# Editing a nanobody against a HEPN domain protein

The target is a SAV-6107-like HEPN domain-containing protein from Pseudonocardia sp. 73-21: MVMGTPLSATSQRRIRVLLVRQDLELLAADLLRAAEGGVAADRTHAYIRSRLLLVAAGASGEEWLQLRNVARRAGTVYRETSDVLHSNRAFGDVPEVLVTEWEEVVATLRAAVAEKLQPMSAEGIEQ

The starting binder is a nanobody (VHH): DVQLQASGGGSVQAGGSLRLSCVASQNVSSFDTLGWYRQVPGSQRERVALIIGSLLIYAGSVEGRFTISRDNAKNSIYLQMNNLKPEDSAVYYCRARRGRTYWGQGTQVTVSS

In silico complex, binder last:
């Protein structure tokens, strides 16, 4: 890859942080819509965290614990990314490894939400 | 497109073990969910075990007895079934999801008492 693209590595990482937050907000909205039929959402940390925990609703035993833990980790990611976006700190404000870890949490949560909301719907055989 | 081939079924006595294998035609690491389901005639297909990212999820009835795993180098997922019971008798299907869901053909497991 040729260095000197229009966006610096730091700028590219900040865009990825914004996408992480957008994905978490969309997943929270999807879970709420499935549970309550859709309402206007706010973006406070408490609201996002509480909605992501809905991924564990209806599960029991070890499955409940694993889903709750992923949702709790995702809520922490939402808080941590807020700190990054509100920081006026210069140089290297977020390490690549941390952004990658945040992206992995989102990917796991997205798959878990898909399993909850469409466990058999991807088969497409029922109405 | 994605093809899944399940194998390893058979007949065993209660308390026995079997290992199911499922080979994918594409890299199993590209799927966000991998798993095994089972079905007896007249019933809905039920979830047995899933891999979701780093999570391993088991049905309560098989927890502690069954183990799901994958081997990315062989593009395979496995279900190790120990301490089998007659109620585990079913056709077992492997499943993979990446946007769409893909199913393998079933492999019969029969556990006699």
């Amino acid at each position: 890859m040729v260095m000197g693209t229009p966006l610096s590595a730091t700028s590219q990482r900040r865009i990825r942080v914004l996408l992480v937050r957008q994905d978490l907000e969309l997943l929270a909205a999807d879970l709420l819509r499935a549970a309550e039929g859709g309402v206007a959402a706010d973006r406070t940390h408490a609201y996002i965290r509480s909605r992501l925990l809905l991924v564990a609703a209806g599960a029991s035993g070890e499955e409940w614990l694993q889903l709750r833990n992923v949702a709790r980790r995702a809520g922490t990611v939402y808080r941590e990314t807020s700190d990054v976006l509100h920081s006026n700190r210069a140089f290297g404000d977020v390490p690549e490894v941390l952004v990658t870890e945040w992206e992995e949490v989102v990917a796991t949560l997205r798959a878990a939400v898909a399993e909850k909301l469409q466990p058999m719907s991807a088969e497409g055989i029922e109405q | 497109d994605v093809q899944l081939q399940a194998s390893g079924g058979g007949s065993v006595q209660a308390g026995g073990s079997l290992r199911l294998s499922c080979v994918a035609s594409q890299n199993v690491s590209s799927f966000d969910t991998l798993g095994w389901y089972r079905q007896v005639p007249g019933s809905q297909r039920e979830r047995v075990a899933l891999i979701i990212g780093s999570l391993l999820i088991y049905a309560g009835s098989v927890e502690g007895r069954f183990t799901i795993s994958r081997d990315n180098a062989k593009n395979s997922i496995y279900l190790q079934m120990n301490n089998l019971k007659p109620e585990d008798s079913a056709v077992y299907y492997c499943r993979a999801r990446r946007g769409r869901t893909y199913w393998g053909q079933g492999t019969q497991v029969t556990v006699s008492s």

The target's site includes two helical stretches, E62 to V70 and T108 to E115, and a tail from Q118 to E126. Numbering is sequential along each chain, with no antibody scheme. Edits are always to the binder. Every structure and binding verdict here is computed, not measured.

## Round 1

Should we expect R95K with R97N to change binding?

Prediction: Yes, much for the worse. Both CDR3 arginines form salt bridges with target E115, and R97 also hydrogen-bonds to the target's A111 backbone. The variant has no reliable pose. Lysine keeps the charge but offers fewer hydrogen bonds, and asparagine is short and neutral, so the grip on E115 may suffer.

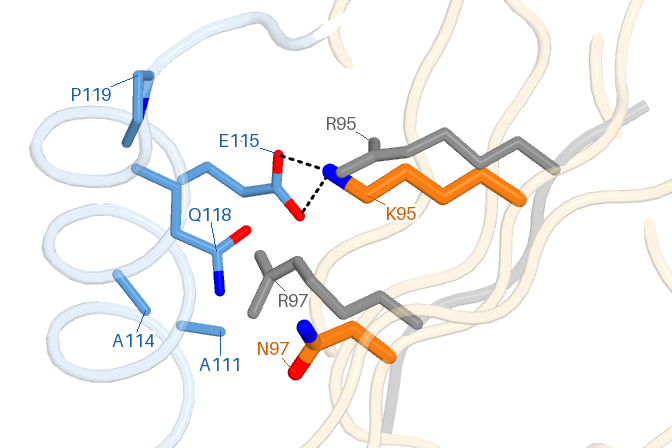
R95K and R97N near target A111 and E115, with old side chains gray, new ones orange and target residues blue. Dashes in these pictures mark polar contacts in a single prediction; only those that persist from model to model count as bonds in the text.

## Round 2

What is the call on T33K with L55Y: keep, cut or indifferent?

Prediction: Cut; binding worsens greatly. In CDR1, T33 rests against target E115, while L55 in CDR2 nestles against target Q66, V70 and T108. Both replacements are larger and may crowd the interface, though no dependable pose shows this.

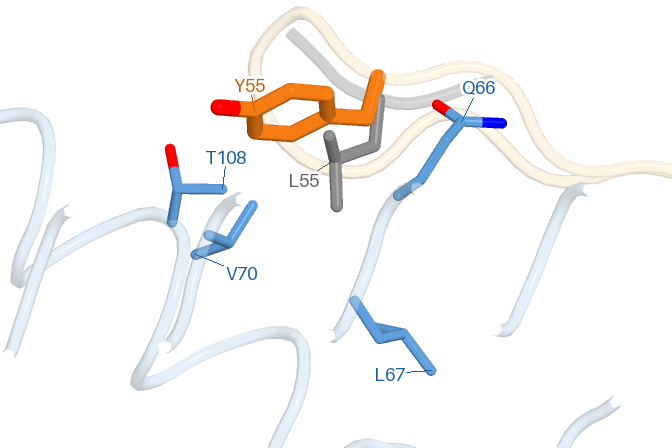
L55Y, overlaid on the earlier pose, near target Q66, V70 and T108.

## Round 3

Would R95A with G99D compromise the binder's hold?

Prediction: Yes, severely. Alanine cannot replace the salt bridge to target E115, and CDR3's G99, which has no lasting contact, becomes acidic near an acidic site. Either could explain the unsettled pose.

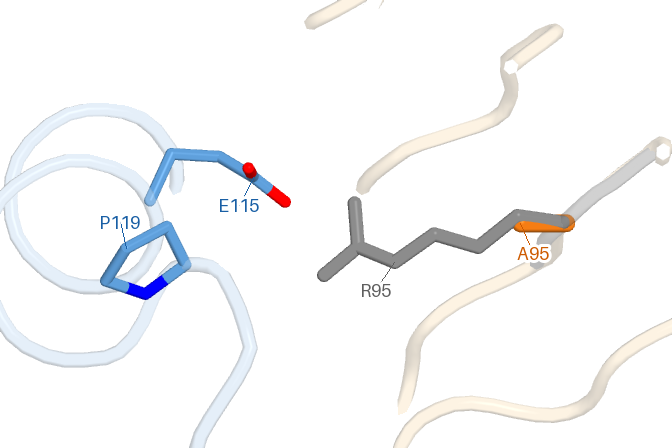
R95A, overlaid on the earlier pose, near target E115 and P119.

## Round 4

Do G53T and L55S bind more strongly than the running best?

Prediction: No, binding weakens sharply. CDR2's G53 only grazes target T108, and threonine adds bulk there, while serine gives up the leucine's hydrophobic surface. With no clear pose, the cause stays open.

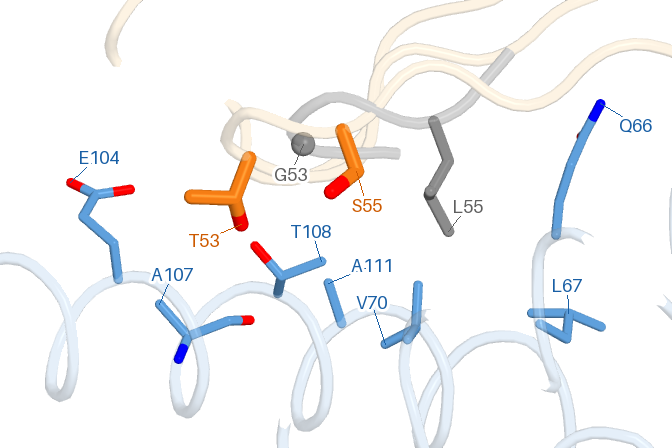
G53T and L55S near target Q66, V70 and T108.

## Round 5

Should we expect G53L with L56Q to leave binding intact?

Prediction: No, it becomes far worse. L56 in CDR2 hydrogen-bonds to target Q66 through its backbone, which glutamine could also do. Replacing the small, flexible glycine may therefore be the problem, but the uncertain pose cannot confirm it.

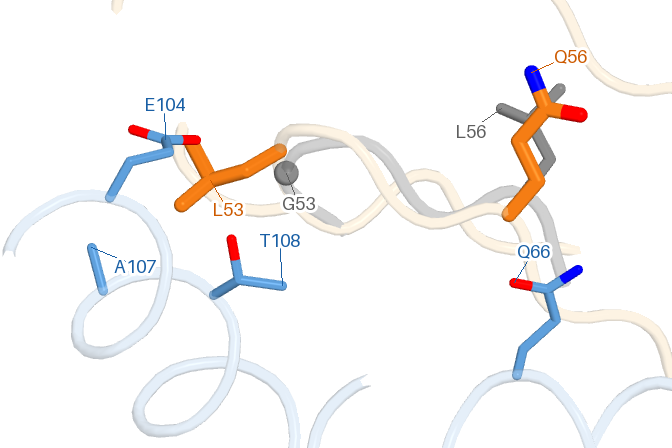
G53L and L56Q near target Q66 and T108.

## Round 6

Keep, cut or indifferent: what about R97Y with T101D?

Prediction: Cut; binding falls steeply. Tyrosine cannot form R97's salt bridge with target E115, and CDR3's T101, without a stable contact, gains a negative charge. No convincing pose emerges, perhaps because the loop now complements the acidic site less well.

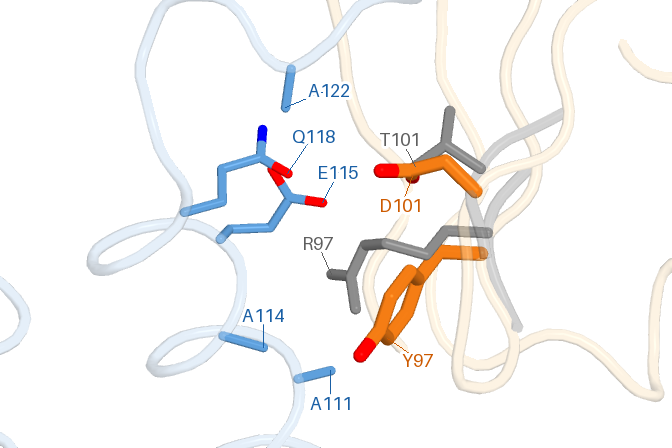
R97Y and T101D near target A111, E115 and Q118.

## Round 7

Would I52P with L55R loosen the hold?

Prediction: Yes, drastically. CDR2's I52 lies against target A111, A112 and E115. Proline may distort the loop, and arginine brings charge to leucine's partly hydrophobic patch. The model finds no firm placement.

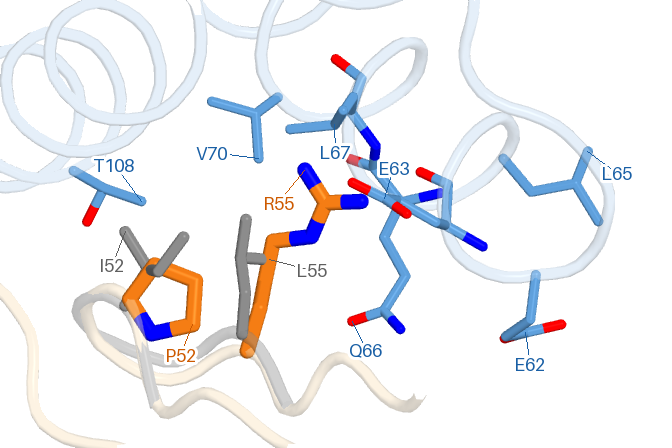
I52P and L55R, overlaid on the earlier pose, near target Q66, V70 and T108.

## Round 8

Do L55K and R95W bring stronger binding?

Prediction: No, much weaker binding, with no trustworthy pose. Lysine probably suits target V70 less than leucine does, and tryptophan cannot pair with the charge of target E115. Either loss might suffice.

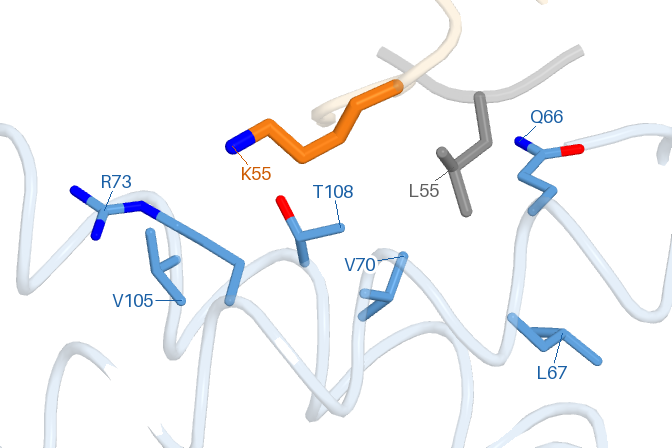
L55K near target Q66, V70 and T108.

## Round 9

Should we expect I57L with T101V to change binding?

Prediction: Yes, for the better. In CDR2, I57 touches only target E63, whereas leucine, branching farther from the backbone, also reaches Q66 and L67. V101 gains a contact with target S121. Elsewhere, binder R97 gains a hydrogen bond to the target's Q118 backbone, and binder D32 eases away from target A111. Broader packing plausibly explains the gain, and both edits enter the running best.

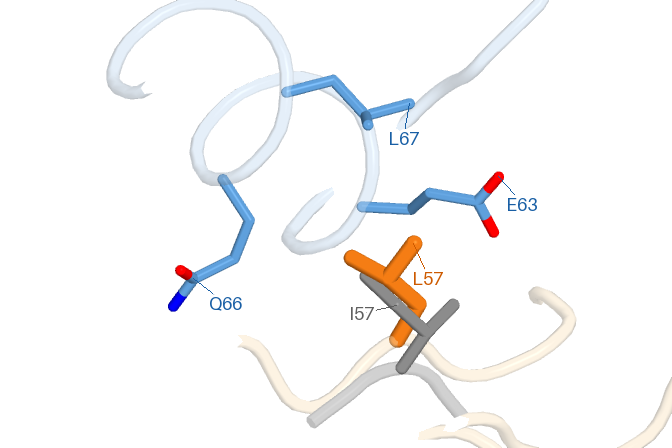
I57L near target E63, Q66 and L67.

## Round 10

What is the call on L50N with Y58R: keep, cut or indifferent?

Prediction: Indifferent; binding is about flat. In CDR2, L50 leans on target E115, which asparagine only brushes. Y58 skims target E63, while arginine forms a salt bridge with target E62. Gain and loss may cancel, or both may be minor. Neither edit is kept.

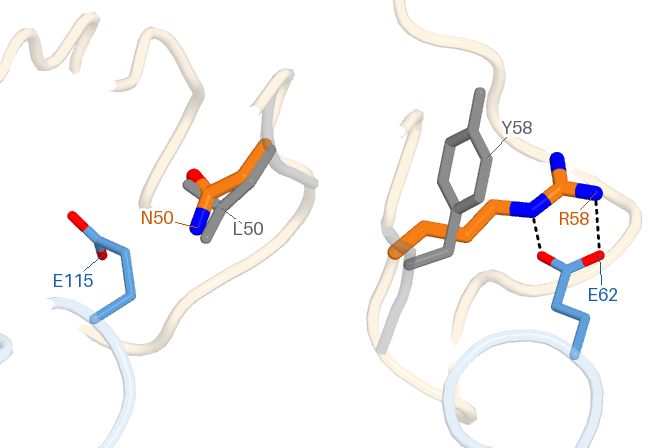
L50N and Y58R near target E62 and E115.

## Round 11

Would T33I with L50F compromise the hold?

Prediction: Yes, badly. In the running best, T33 hydrogen-bonds to target E115, with L50 against the same glutamate. Isoleucine lacks the hydroxyl and phenylalanine adds bulk, so E115 may be crowded and short of polar partners. The pose is unresolved.

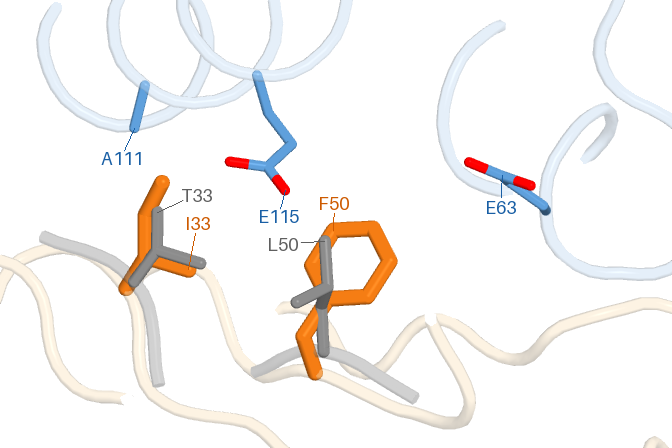
T33I and L50F near target A111 and E115.

## Round 12

Do L55Y and Y58D outdo the running best?

Prediction: No, binding weakens greatly, leaving no credible pose. Tyrosine may again fit poorly against target Q66, V70 and T108, while aspartate at 58 could repel target E62 and E63.

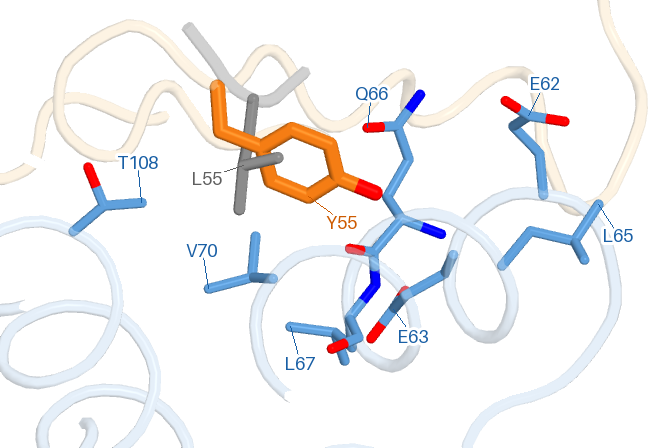
L55Y, overlaid on the earlier pose, near target Q66, V70 and T108.

## Round 13

Should we expect D32A with V101I to leave binding as it is?

Prediction: No, it improves. Position 32 in CDR1 grazes target A111 both before and after, but sheds a negative charge. The longer I101 meets target G124 instead of S121. Less repulsion or a better fit to the tail could be responsible. Both edits join the running best.

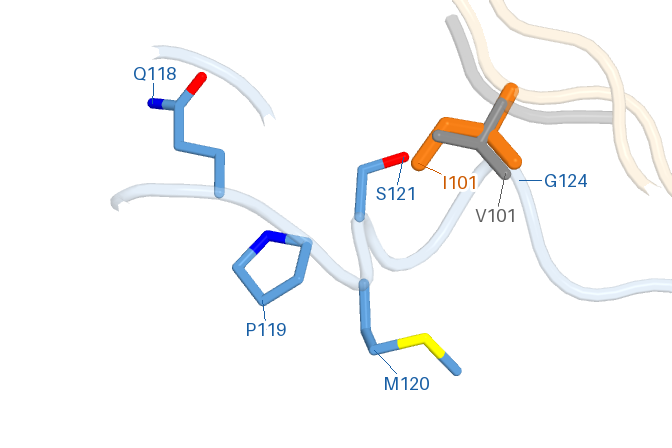
V101I near target S121 and G124.

## Round 14

Keep, cut or indifferent: what about R95E with Y102D?

Prediction: Cut; binding is far worse. R95 pairs with target E115 and hydrogen-bonds to the target's P119 backbone. Glutamate reverses its charge, and another acid replaces CDR3's Y102, which has no persistent contact. Repulsion plausibly explains why no pose settles.

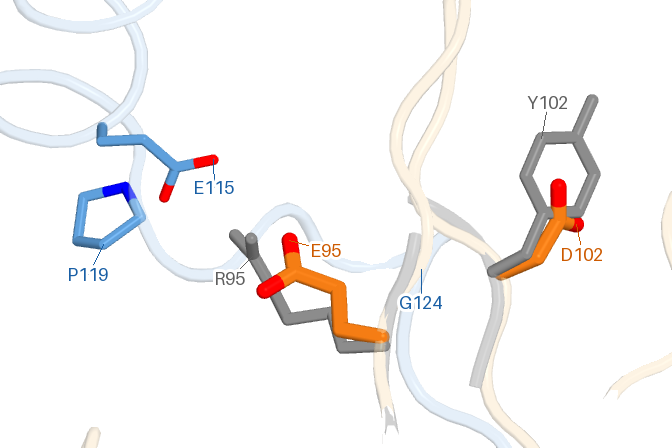
R95E and Y102D, overlaid on the earlier pose, near target E115, P119 and G124.

## Round 15

Would L50S with Y58F weaken the hold?

Prediction: Unlikely; it stays about the same. Serine loses touch with target E115, phenylalanine skims target E63 as tyrosine does, and binder L55 slips off target Q66. Together with round 10, this suggests that L50's packing is dispensable. The running best stands.

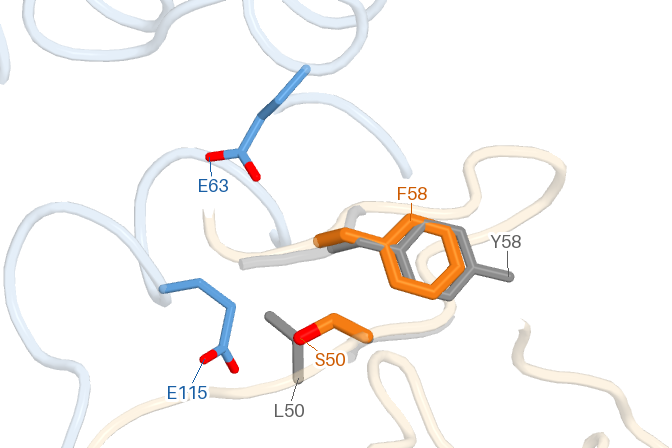
L50S and Y58F near target E63 and E115.

## Round 16

Do G53S and L57T bring stronger binding?

Prediction: No, binding weakens. Serine presses against target T108, but the shorter T57 retains only target E63, losing Q66, as does binder L55. Thinner packing around Q66 may be the cost, or the loop may need its glycine. Both edits are dropped.

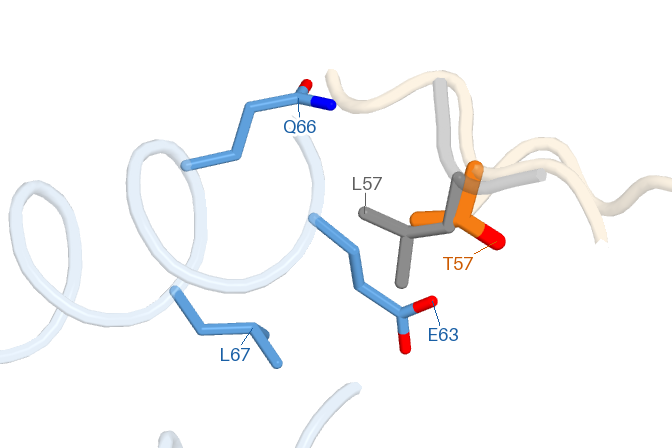
L57T near target E63, Q66 and L67.

## The final design

The overall best comes from round 13 and carries D32A, I57L and T101I. It has a confidently modelled interface and is predicted to bind far better than the start.

Its sequence is: DVQLQASGGGSVQAGGSLRLSCVASQNVSSFATLGWYRQVPGSQRERVALIIGSLLLYAGSVEGRFTISRDNAKNSIYLQMNNLKPEDSAVYYCRARRGRIYWGQGTQVTVSS

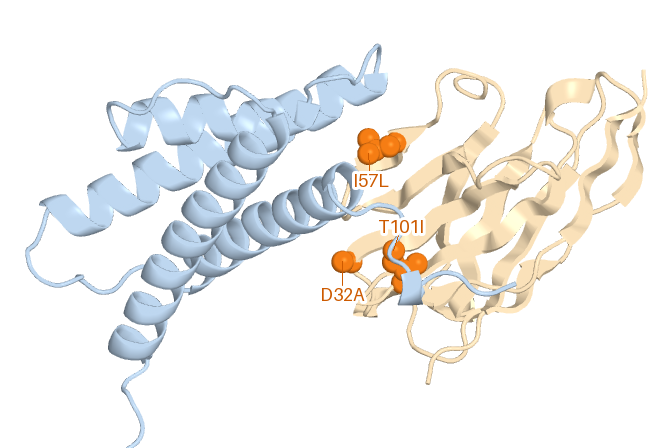
The whole final complex, with the target pale blue, the binder pale orange and side chains that differ from the start as orange spheres.

## What this target wants

Edits come in pairs throughout, so preferences at single positions are inferences. The predictions favor surrounding target E115 with binder R95, R97 and the hydroxyl of T33. The arginines also hydrogen-bond to the target's backbone at P119 and Q118.

Along the helices, they favor aliphatic side chains in CDR2: I52 against target T108, A111 and A112, L55 against Q66 and T108, and L57 against E63 and Q66. Binder I101 suits the target's tail, and a neutral alanine suits binder position 32. Untested framework residues also make contacts, with R47 bridging to target E63, and Y37 and W103 resting on target M120.

Binder positions 50 and 58 tolerate some change. The predictions argue against replacing R95, R97, L55 or G53, and against adding acidic residues near this glutamate-rich site.